Mutating an antibody against ribonuclease Z

A loop glutamate, paired with an aspartate and lying near a helix of lysines and nonpolar side chains, marked this site on ribonuclease Z from a Flavobacteriales bacterium. The binder was an antibody Fv.

Target sequence: MKIEHSENFVIVKKDTNQLENFIISLETKINNQLRDKNMIIDLLDFSELTSDLLKLFLKLIVICQKSNNSFVIVNNHINLNEVSDEMMVVPTIQEAKDIVEMEIIERELGM

Starting antibody: VH: QVQLLESGAVLARPGTSVKISCKASGFTFSRSTFHWVKQRPGQGLEWIGGNNLFSGITMYDPKFQGRVTITADTSTSTVFMELSSLRSEDTAVYYCARNGNLRLAYWGQGTLVTVSS VL: DIQMTQSPSSLSASVGDRVTITCKASQDIYELLSWYQQKPEKAPKSLIYYADNLADGVPSRFSGSGSGTDYTLTISSLQPEDFATYYCLQEVERPKTFGGGTKVEIK

Structure prediction before any mutation:
């Protein structure tokens, strides 16, 4: 996986690893080196992503939500009507950045 | 502070329709997800459906699909639920609720709908 | 649909008792489970979210636990204001489904 750090978030790009191995590695990092970080997960290169496969991220979403951190998935192939209401899925990295910045502001205002 | 204020109680005849409103304040309306929950007298809670205003997706329990329409008006920060072809088993309290950090964290006071012959 | 089996449907208890209420899901719900308290003629009130997180203003005598399919709400020392009906809710999949409720009554 490739990790890009910014002031308010990290962007984690899925590499050529199988999705399940990516999830395991990501969970380890979220509990350690990326603890308390707002997360953007770049899945733009994962064209075979399905709503069922997205459920593998639910545990990670819960971990981040419990620490009041954003978790945004980037993919432009998925049918949003089939995605769990707990998931924030947007088609571009820029939209993901905008969502994270807005959620930071909302948390600061007590929303 | 977050507040959800529902419209007043309704007495309706079978076969007619009712539209309940839920006015929201104290937060960013256009990024919210709202839900409707039914409770018949002396019974438990039942999810009817919802509207994710950020994604624009409207969701329904299949048991209610075809008779329930959920809509929103961003200009008035109001969510609506319309129930058509009313029957006696539609007599219930209808709650609106909003997601927060706490999931269905904010609830309206409930709207009693009474369907009488 | 995910079925939520809540147990018991009712219980009688005295002030000071330890109360345990369970919800079992028909499949993994990934800790996307909330608990609500409802008093007669009032709207439900959020107690617990994400299985074990206390909502703001909820007394510390309330706690949640569980993972996978099995979840528990515990009241460590029952108080007079805790006599109510309690519901769990899963939010993993549509339709979102409540447990059948547990009525906690005065012995």

Every structure and binding effect here, however believable, was computed rather than measured. Numbering runs sequentially along each chain, without an antibody numbering scheme. Each round mutated the best design so far, called the template, and mutations were carried forward only when the variant improved on it.

1. Should light-chain L32I (CDR-L1), E91V and E93I (CDR-L3) be made, recognition was predicted to deteriorate. I32 still reached target V62 but lost L58 and E86, and I93 gave up a salt bridge to target K55. V91 removed a like charge beside target E86, but that relief apparently could not cover the losses, which included bridges from heavy-chain R103 to E86 and light-chain E31 to K66.

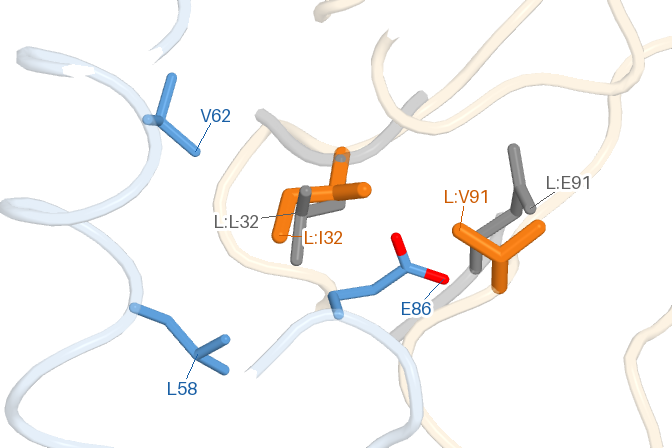
Light-chain L32I and E91V with target L58, V62 and E86, showing old side chains in gray, new ones in orange and target residues in blue. Each close-up shows one of several predicted models, with close polar atoms joined by dashes; the text goes by what most predictions agree on, which may be fewer bonds.

2. If heavy-chain R103D (CDR-H3) and light-chain L32F were tested, they were expected to come out far behind the template. The variant had no reliable placement, so its contacts were unknown. An acid replacing the partner of target E86 may have been repelled, and phenylalanine may have crowded the spot where leucine met target L58 and V62.

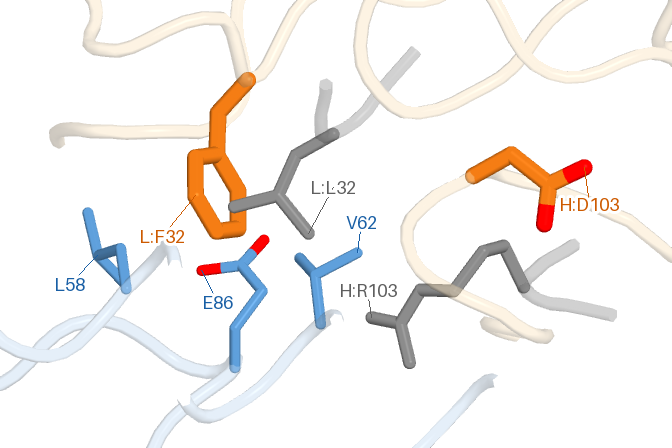
Light-chain L32F and heavy-chain R103D with target L58, V62 and E86.

3. The mutant with heavy-chain N101Y and R103I (CDR-H3) and light-chain R94G (CDR-L3) was classed as affinity-reducing in the prediction. Y101 gained packing against target Q65, but I103 could not pair with E86. Glycine lost both the salt bridge from R94 to target D85 and its hydrogen bond to the N81 backbone. Removing two positive charges from this acidic loop probably outweighed the gain.

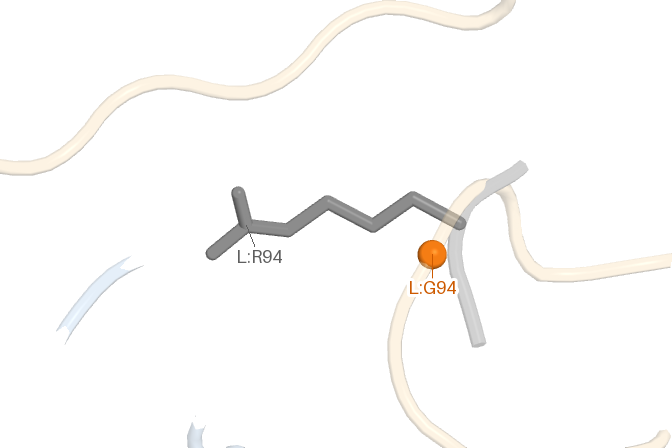
Light-chain R94G, with the old binder laid onto the new pose and no target residue near enough to draw.

4. Modelled binding after light-chain D52E (CDR-L2) and E91R was about the same. R91 turned a like-charge encounter with target E86 into a salt bridge, but heavy-chain R103 lost its own, so the glutamate merely changed partners. The longer E52 failed to hold target K66, while heavy-chain T28 gained a hydrogen bond to E106. Gains and losses seemed to cancel.

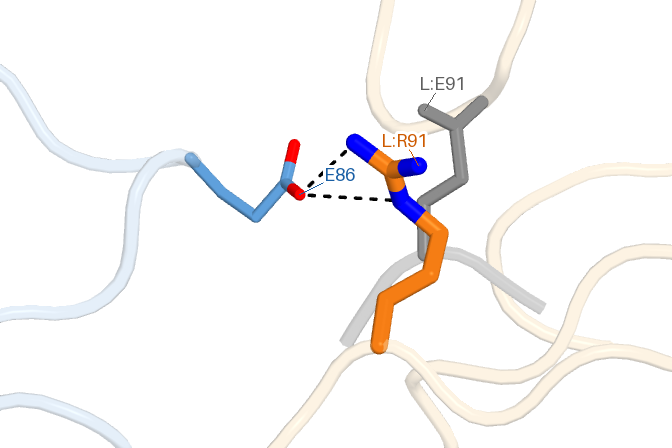
Light-chain E91R with target E86.

5. If you made heavy-chain F54R (CDR-H2) with light-chain Y50R (CDR-L2) and K96D (CDR-L3), predicted binding went down sharply. No dependable pose emerged. F54 had rested on nonpolar target M88 and I99, and Y50 on V62, Q65 and K66, so arginines plausibly suited neither patch. K96D also put an acid where lysine had paired with target D85.

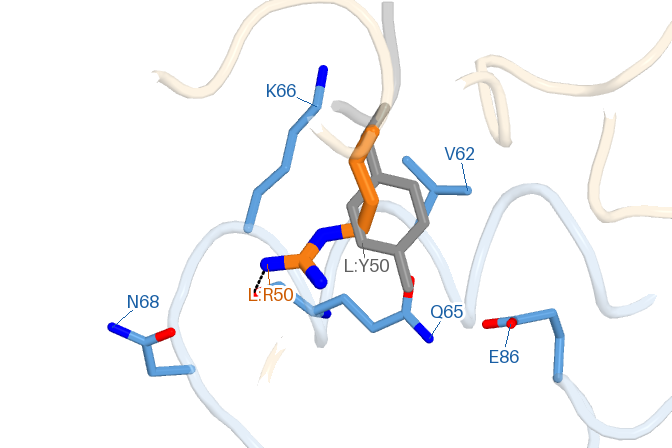
Light-chain Y50R with target V62, Q65, K66, N68 and E86.

6. Should heavy-chain R31D (CDR-H1) and F54I be combined with light-chain Y50F and R94E, recognition was expected to deteriorate greatly. Again the antibody could not be placed with confidence. R31 had bridged to target E103 and E106, and R94 to D85, making the charge reversals the likeliest culprits. The two milder mutations could not be judged separately.

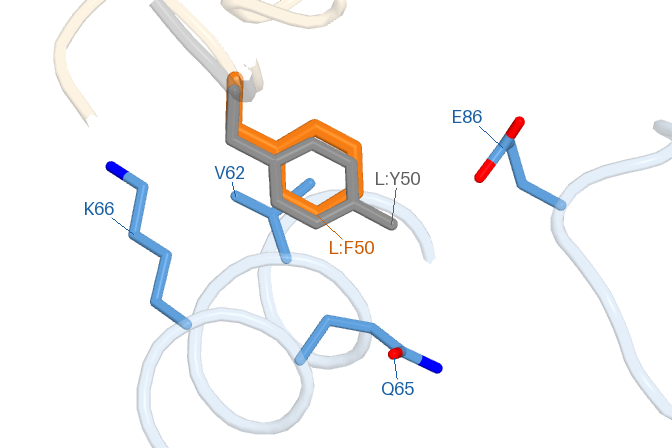
Light-chain Y50F, laid onto the earlier design's pose, with target V62, Q65, K66 and E86.

7. Heavy-chain F54L and I57L (CDR-H2), tested with light-chain D52T, came out about level with the template in the model. L54 kept target M88 but lost I99, L57 kept N81 but lost L80, and T52 only grazed K66. New contacts from heavy-chain T28 to target E106 and light-chain R94 to the V83 backbone may have compensated.

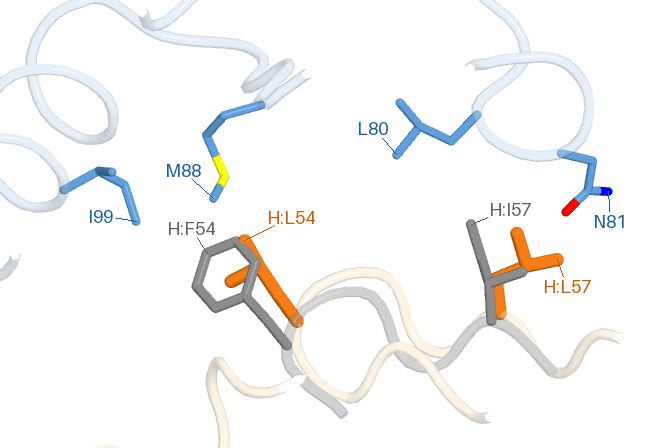
Heavy-chain F54L and I57L with target L80, N81, M88 and I99.

8. The mutant combining heavy-chain F54I with light-chain Y50R, V92N (CDR-L3) and E93Q was computed to be affinity-reducing. The pose shifted, and R50 lay against target L58 and V62, losing the tyrosine's backbone hydrogen bond with K66. I54 held only M88. N92 traded a backbone bond with target S84 for a hydrogen bond to K55, probably a poor substitute for the salt bridge that Q93 surrendered.

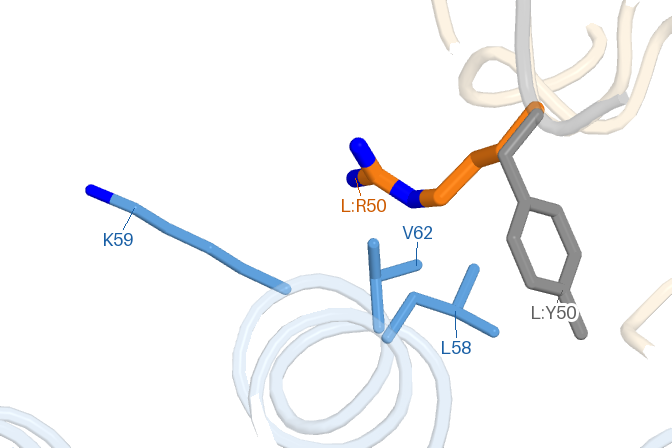
Light-chain Y50R with target L58, K59 and V62, the old binder laid onto the new pose.

9. Predicted binding after heavy-chain F27I (CDR-H1) and F54V with light-chain Y50T and R94Q was weaker. F27 had hardly reached the target, but the other three mutations shortened side chains that had been well engaged. V54 merely brushed target M88, T50 skimmed V62 and K66, and neutral Q94 could not form a salt bridge with D85. Lost reach and charge offered a likely explanation.

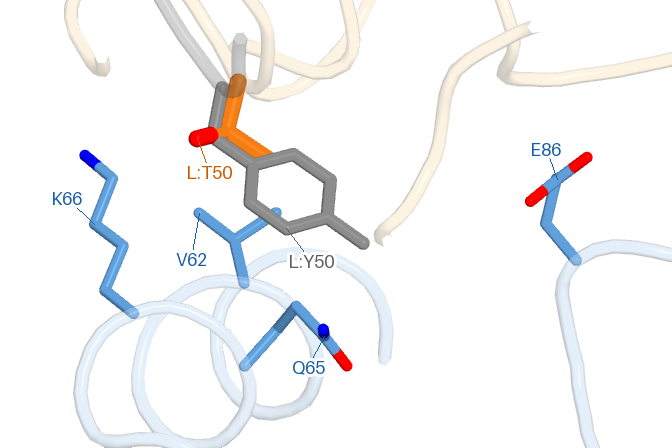
Light-chain Y50T with target V62, Q65, K66 and E86.

10. If you made heavy-chain T28I and R31Y (CDR-H1) with L102F (CDR-H3), predicted binding went up. Y31 gave up salt bridges to target E103 and E106 but covered I99 as well as M102, a nonpolar helix face suited to a ring. Heavy-chain R98 took over E106, although R103 lost E86. I28 made only glancing contact and F102 nothing steady. All three mutations entered the template.

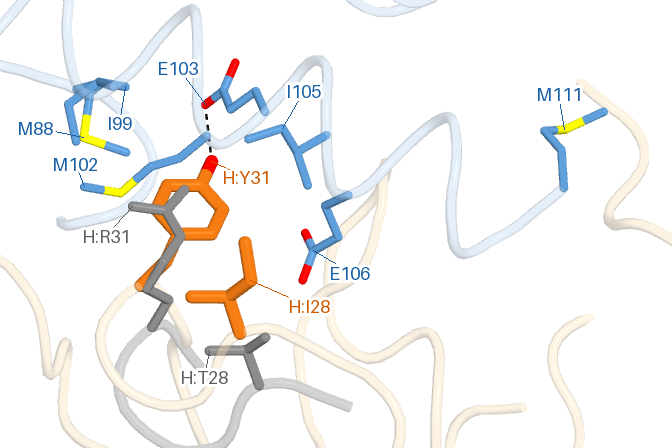
Heavy-chain R31Y and T28I with target M88, I99, M102, E103, I105, E106 and M111.

11. Should heavy-chain N101F and light-chain E91T be made, recognition was predicted to improve. F101 packed against target Q65, which asparagine had only grazed. Small, neutral T91 hydrogen-bonded to target E86 and made a backbone bond with S84, plausibly suiting the acidic loop better than glutamate. The pose moved, bringing heavy-chain F102 onto target L58 and I61 while some light-chain contacts lapsed. Both mutations were kept.

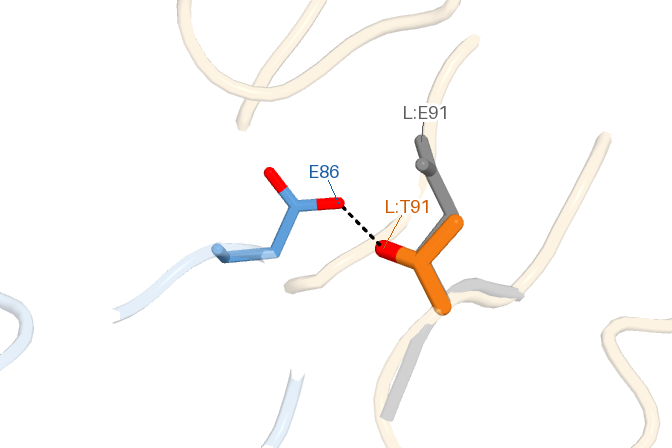
Light-chain E91T with target E86, the old binder laid onto the new pose.

12. If heavy-chain I28T, I57T and F101L were tested with light-chain V92S, they were expected to fall behind the template. The threonines hydrogen-bonded to target E106 and N81, but lost the isoleucines' packing, including that on M102, I105 and L80. L101 still met target Q65, while S92 scarcely reached K55. The new polar bonds apparently did not repay the lost nonpolar contact.

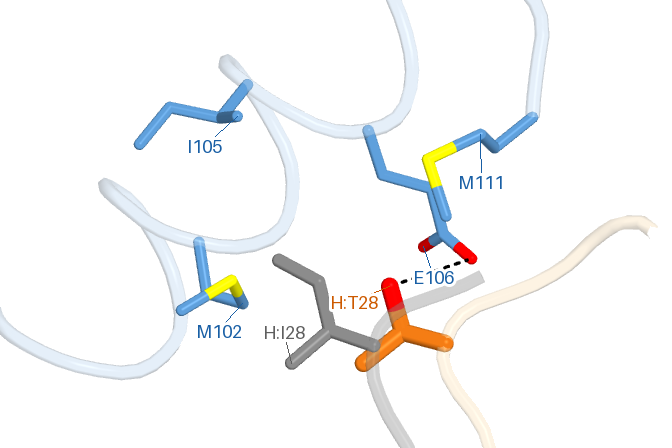
Heavy-chain I28T with target M102, I105, E106 and M111.

13. The mutant carrying heavy-chain F102D and light-chain Y30N (CDR-L1), L32F and Y50H was predicted to be strongly affinity-reducing. D102 abandoned target L58, I61 and V62 and put an acid near E86, probably the main cost. N30 lost the tyrosine's packing on target K55. F32 added contact with V62, and H50 moved from L58 and V62 to Q65 and K66, without rescuing the variant.

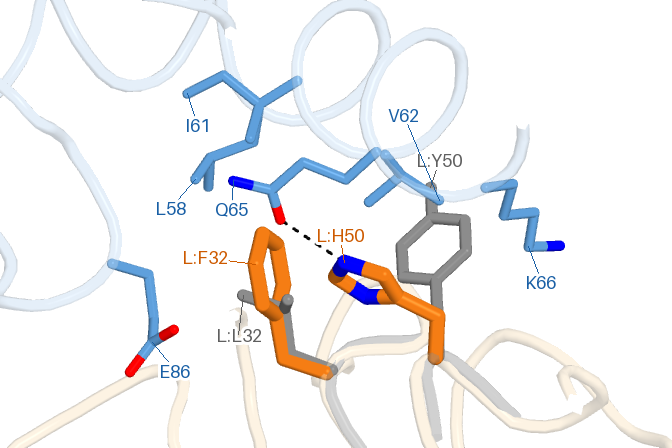
Light-chain L32F and Y50H with target L58, I61, V62, Q65, K66 and E86, the old binder laid onto the new pose.

14. Modelled binding after heavy-chain I28L and Y106W (CDR-H3) with light-chain L32G was much weaker. L28 lost target I105 and the backbone bond with E106. G32 had no side chain to meet target L58 and E86, and neighboring heavy-chain F102 lost I61, suggesting a loosened nonpolar cluster. Neither residue at heavy-chain 106 held the target, so the contacts left its role unexplained.

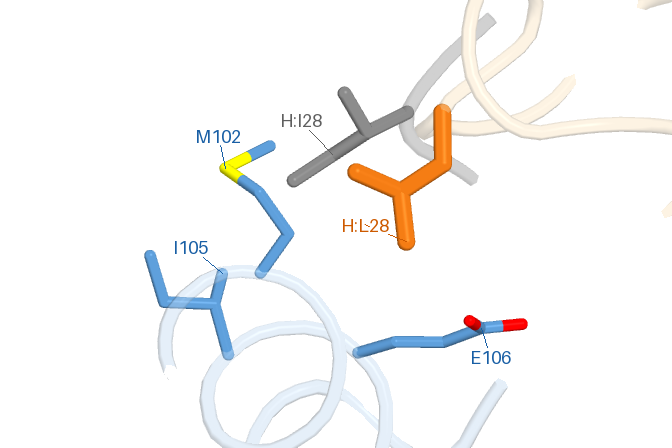
Heavy-chain I28L with target M102, I105 and E106.

15. If you made heavy-chain F54L and R98K (at the base of CDR-H3), predicted binding roughly stayed put. L54 packed on target M88 instead of V90, E95 and I99, and K98 dropped the salt bridge to E106. The contacts did not explain why these losses cost so little, but leucine again appeared tolerable at heavy-chain 54.

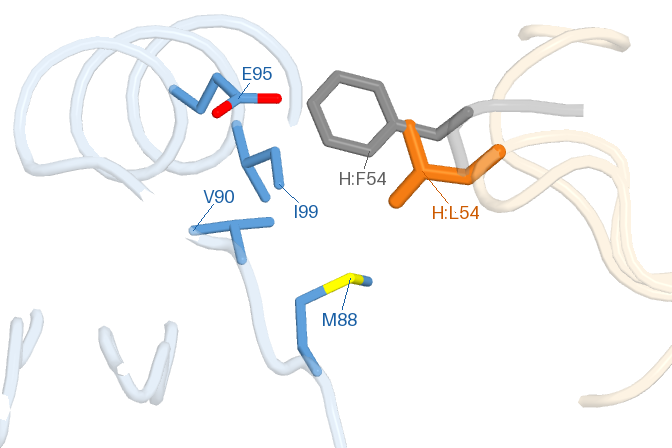
Heavy-chain F54L with target M88, V90, E95 and I99.

16. Should heavy-chain Y31W and F54Y be joined by light-chain R94I, recognition was expected to deteriorate severely. W31 spread from target I99 onto D98 and M102, but Y54 lost steady contact, perhaps because its hydroxyl fitted poorly or the tryptophan crowded it. I94 could offer neither a charge to target D85 nor a side-chain hydrogen bond to the N81 backbone.

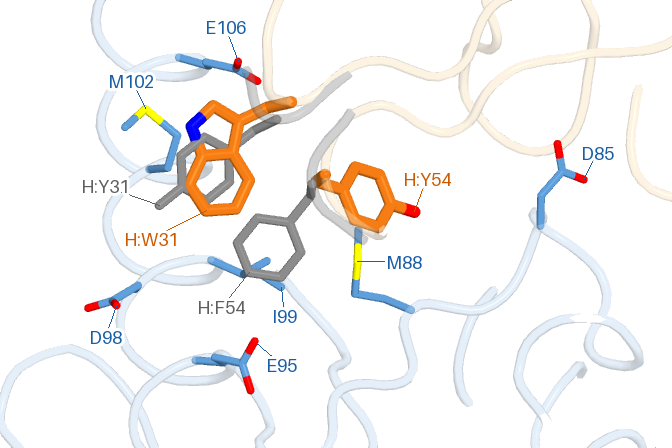
Heavy-chain Y31W and F54Y with target D85, M88, E95, D98, I99, M102 and E106.

17. Heavy-chain T33A (CDR-H1), S55Y (CDR-H2) and G100S (CDR-H3), tested with light-chain V92D, came out ahead of the template in the model. Where serine had made no lasting contact, Y55 packed on target L80 and V83 and hydrogen-bonded to the backbone of M87 and V89. A33 settled against target D85, its smaller size perhaps letting heavy-chain H35 and N52 form their new hydrogen bonds to that aspartate. D92 turned packing on target K55 into a salt bridge, while S100 stayed out of contact. All four were carried forward.

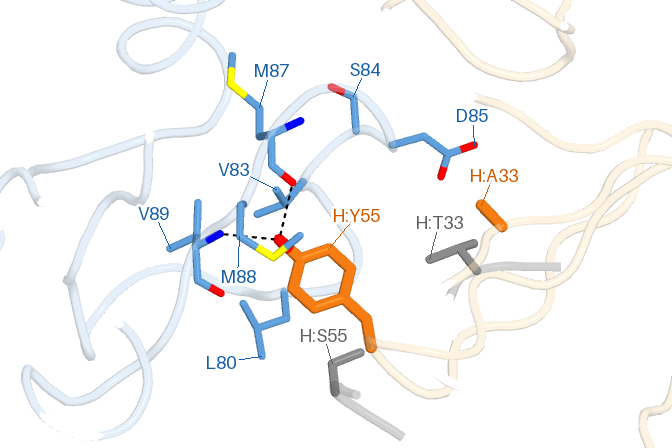
Heavy-chain S55Y and T33A with target L80, V83, S84, D85, M87, M88 and V89.

18. The mutant with heavy-chain N99M and F102S (CDR-H3) was classed as affinity-reducing by the prediction. M99, like the asparagine, only brushed target D85. S102 lost the ring's packing on target L58, I61, V62 and Q65 and barely reached E86. Stripping this helix face of its cover was the more likely cause.

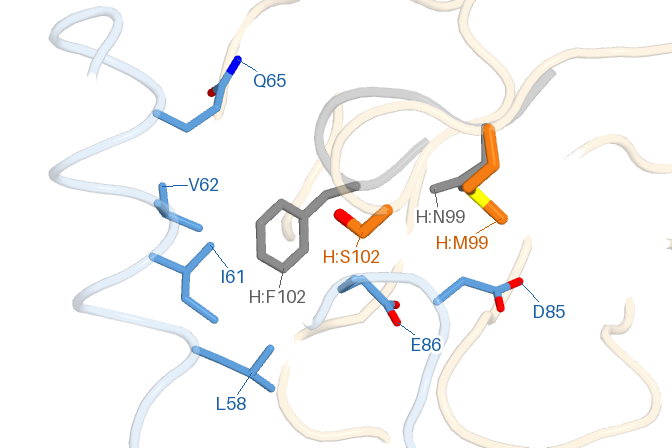
Heavy-chain F102S and N99M with target L58, I61, V62, Q65, D85 and E86.

The best design came from round 17. It carried heavy-chain T28I, R31Y, T33A, S55Y, G100S, N101F and L102F with light-chain E91T and V92D. It was predicted to bind far better than the starting antibody, with a confidently modelled interface.

Final antibody: VH: QVQLLESGAVLARPGTSVKISCKASGFIFSYSAFHWVKQRPGQGLEWIGGNNLFYGITMYDPKFQGRVTITADTSTSTVFMELSSLRSEDTAVYYCARNSFFRLAYWGQGTLVTVSS VL: DIQMTQSPSSLSASVGDRVTITCKASQDIYELLSWYQQKPEKAPKSLIYYADNLADGVPSRFSGSGSGTDYTLTISSLQPEDFATYYCLQTDERPKTFGGGTKVEIK

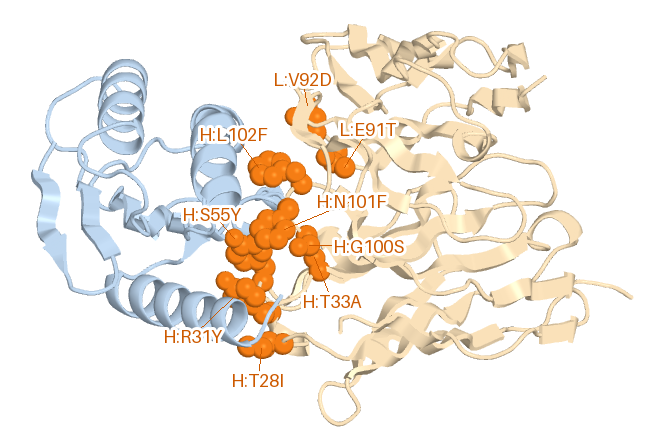
The final complex, with the target in pale blue, the binder in pale orange and side chains that differ from the start as orange spheres.

Because mutations always came in groups, preferences at single positions remained inferences. The predictions favored large nonpolar or aromatic side chains on the target's helices: heavy-chain F101 on Q65, heavy-chain F102 with light-chain L32 and Y50 around L58 and V62, and heavy-chain I28 and Y31 along I99 and M102. Heavy-chain 54 suited phenylalanine or leucine near target M88, and heavy-chain Y55 supplied both packing and backbone hydrogen bonds, with I57 beside it on L80.

Around target D85 and E86, the predictions favored hydrogen-bond donors and positive charge, namely heavy-chain H35 and N52 and light-chain R94 and K96, with small residues at heavy-chain 33 and light-chain 91. An acid suited light-chain 92, opposite target K55. They disfavored new acids facing the acidic loop, small polar replacements for heavy-chain F102, and every variant that replaced light-chain L32, Y50 or R94.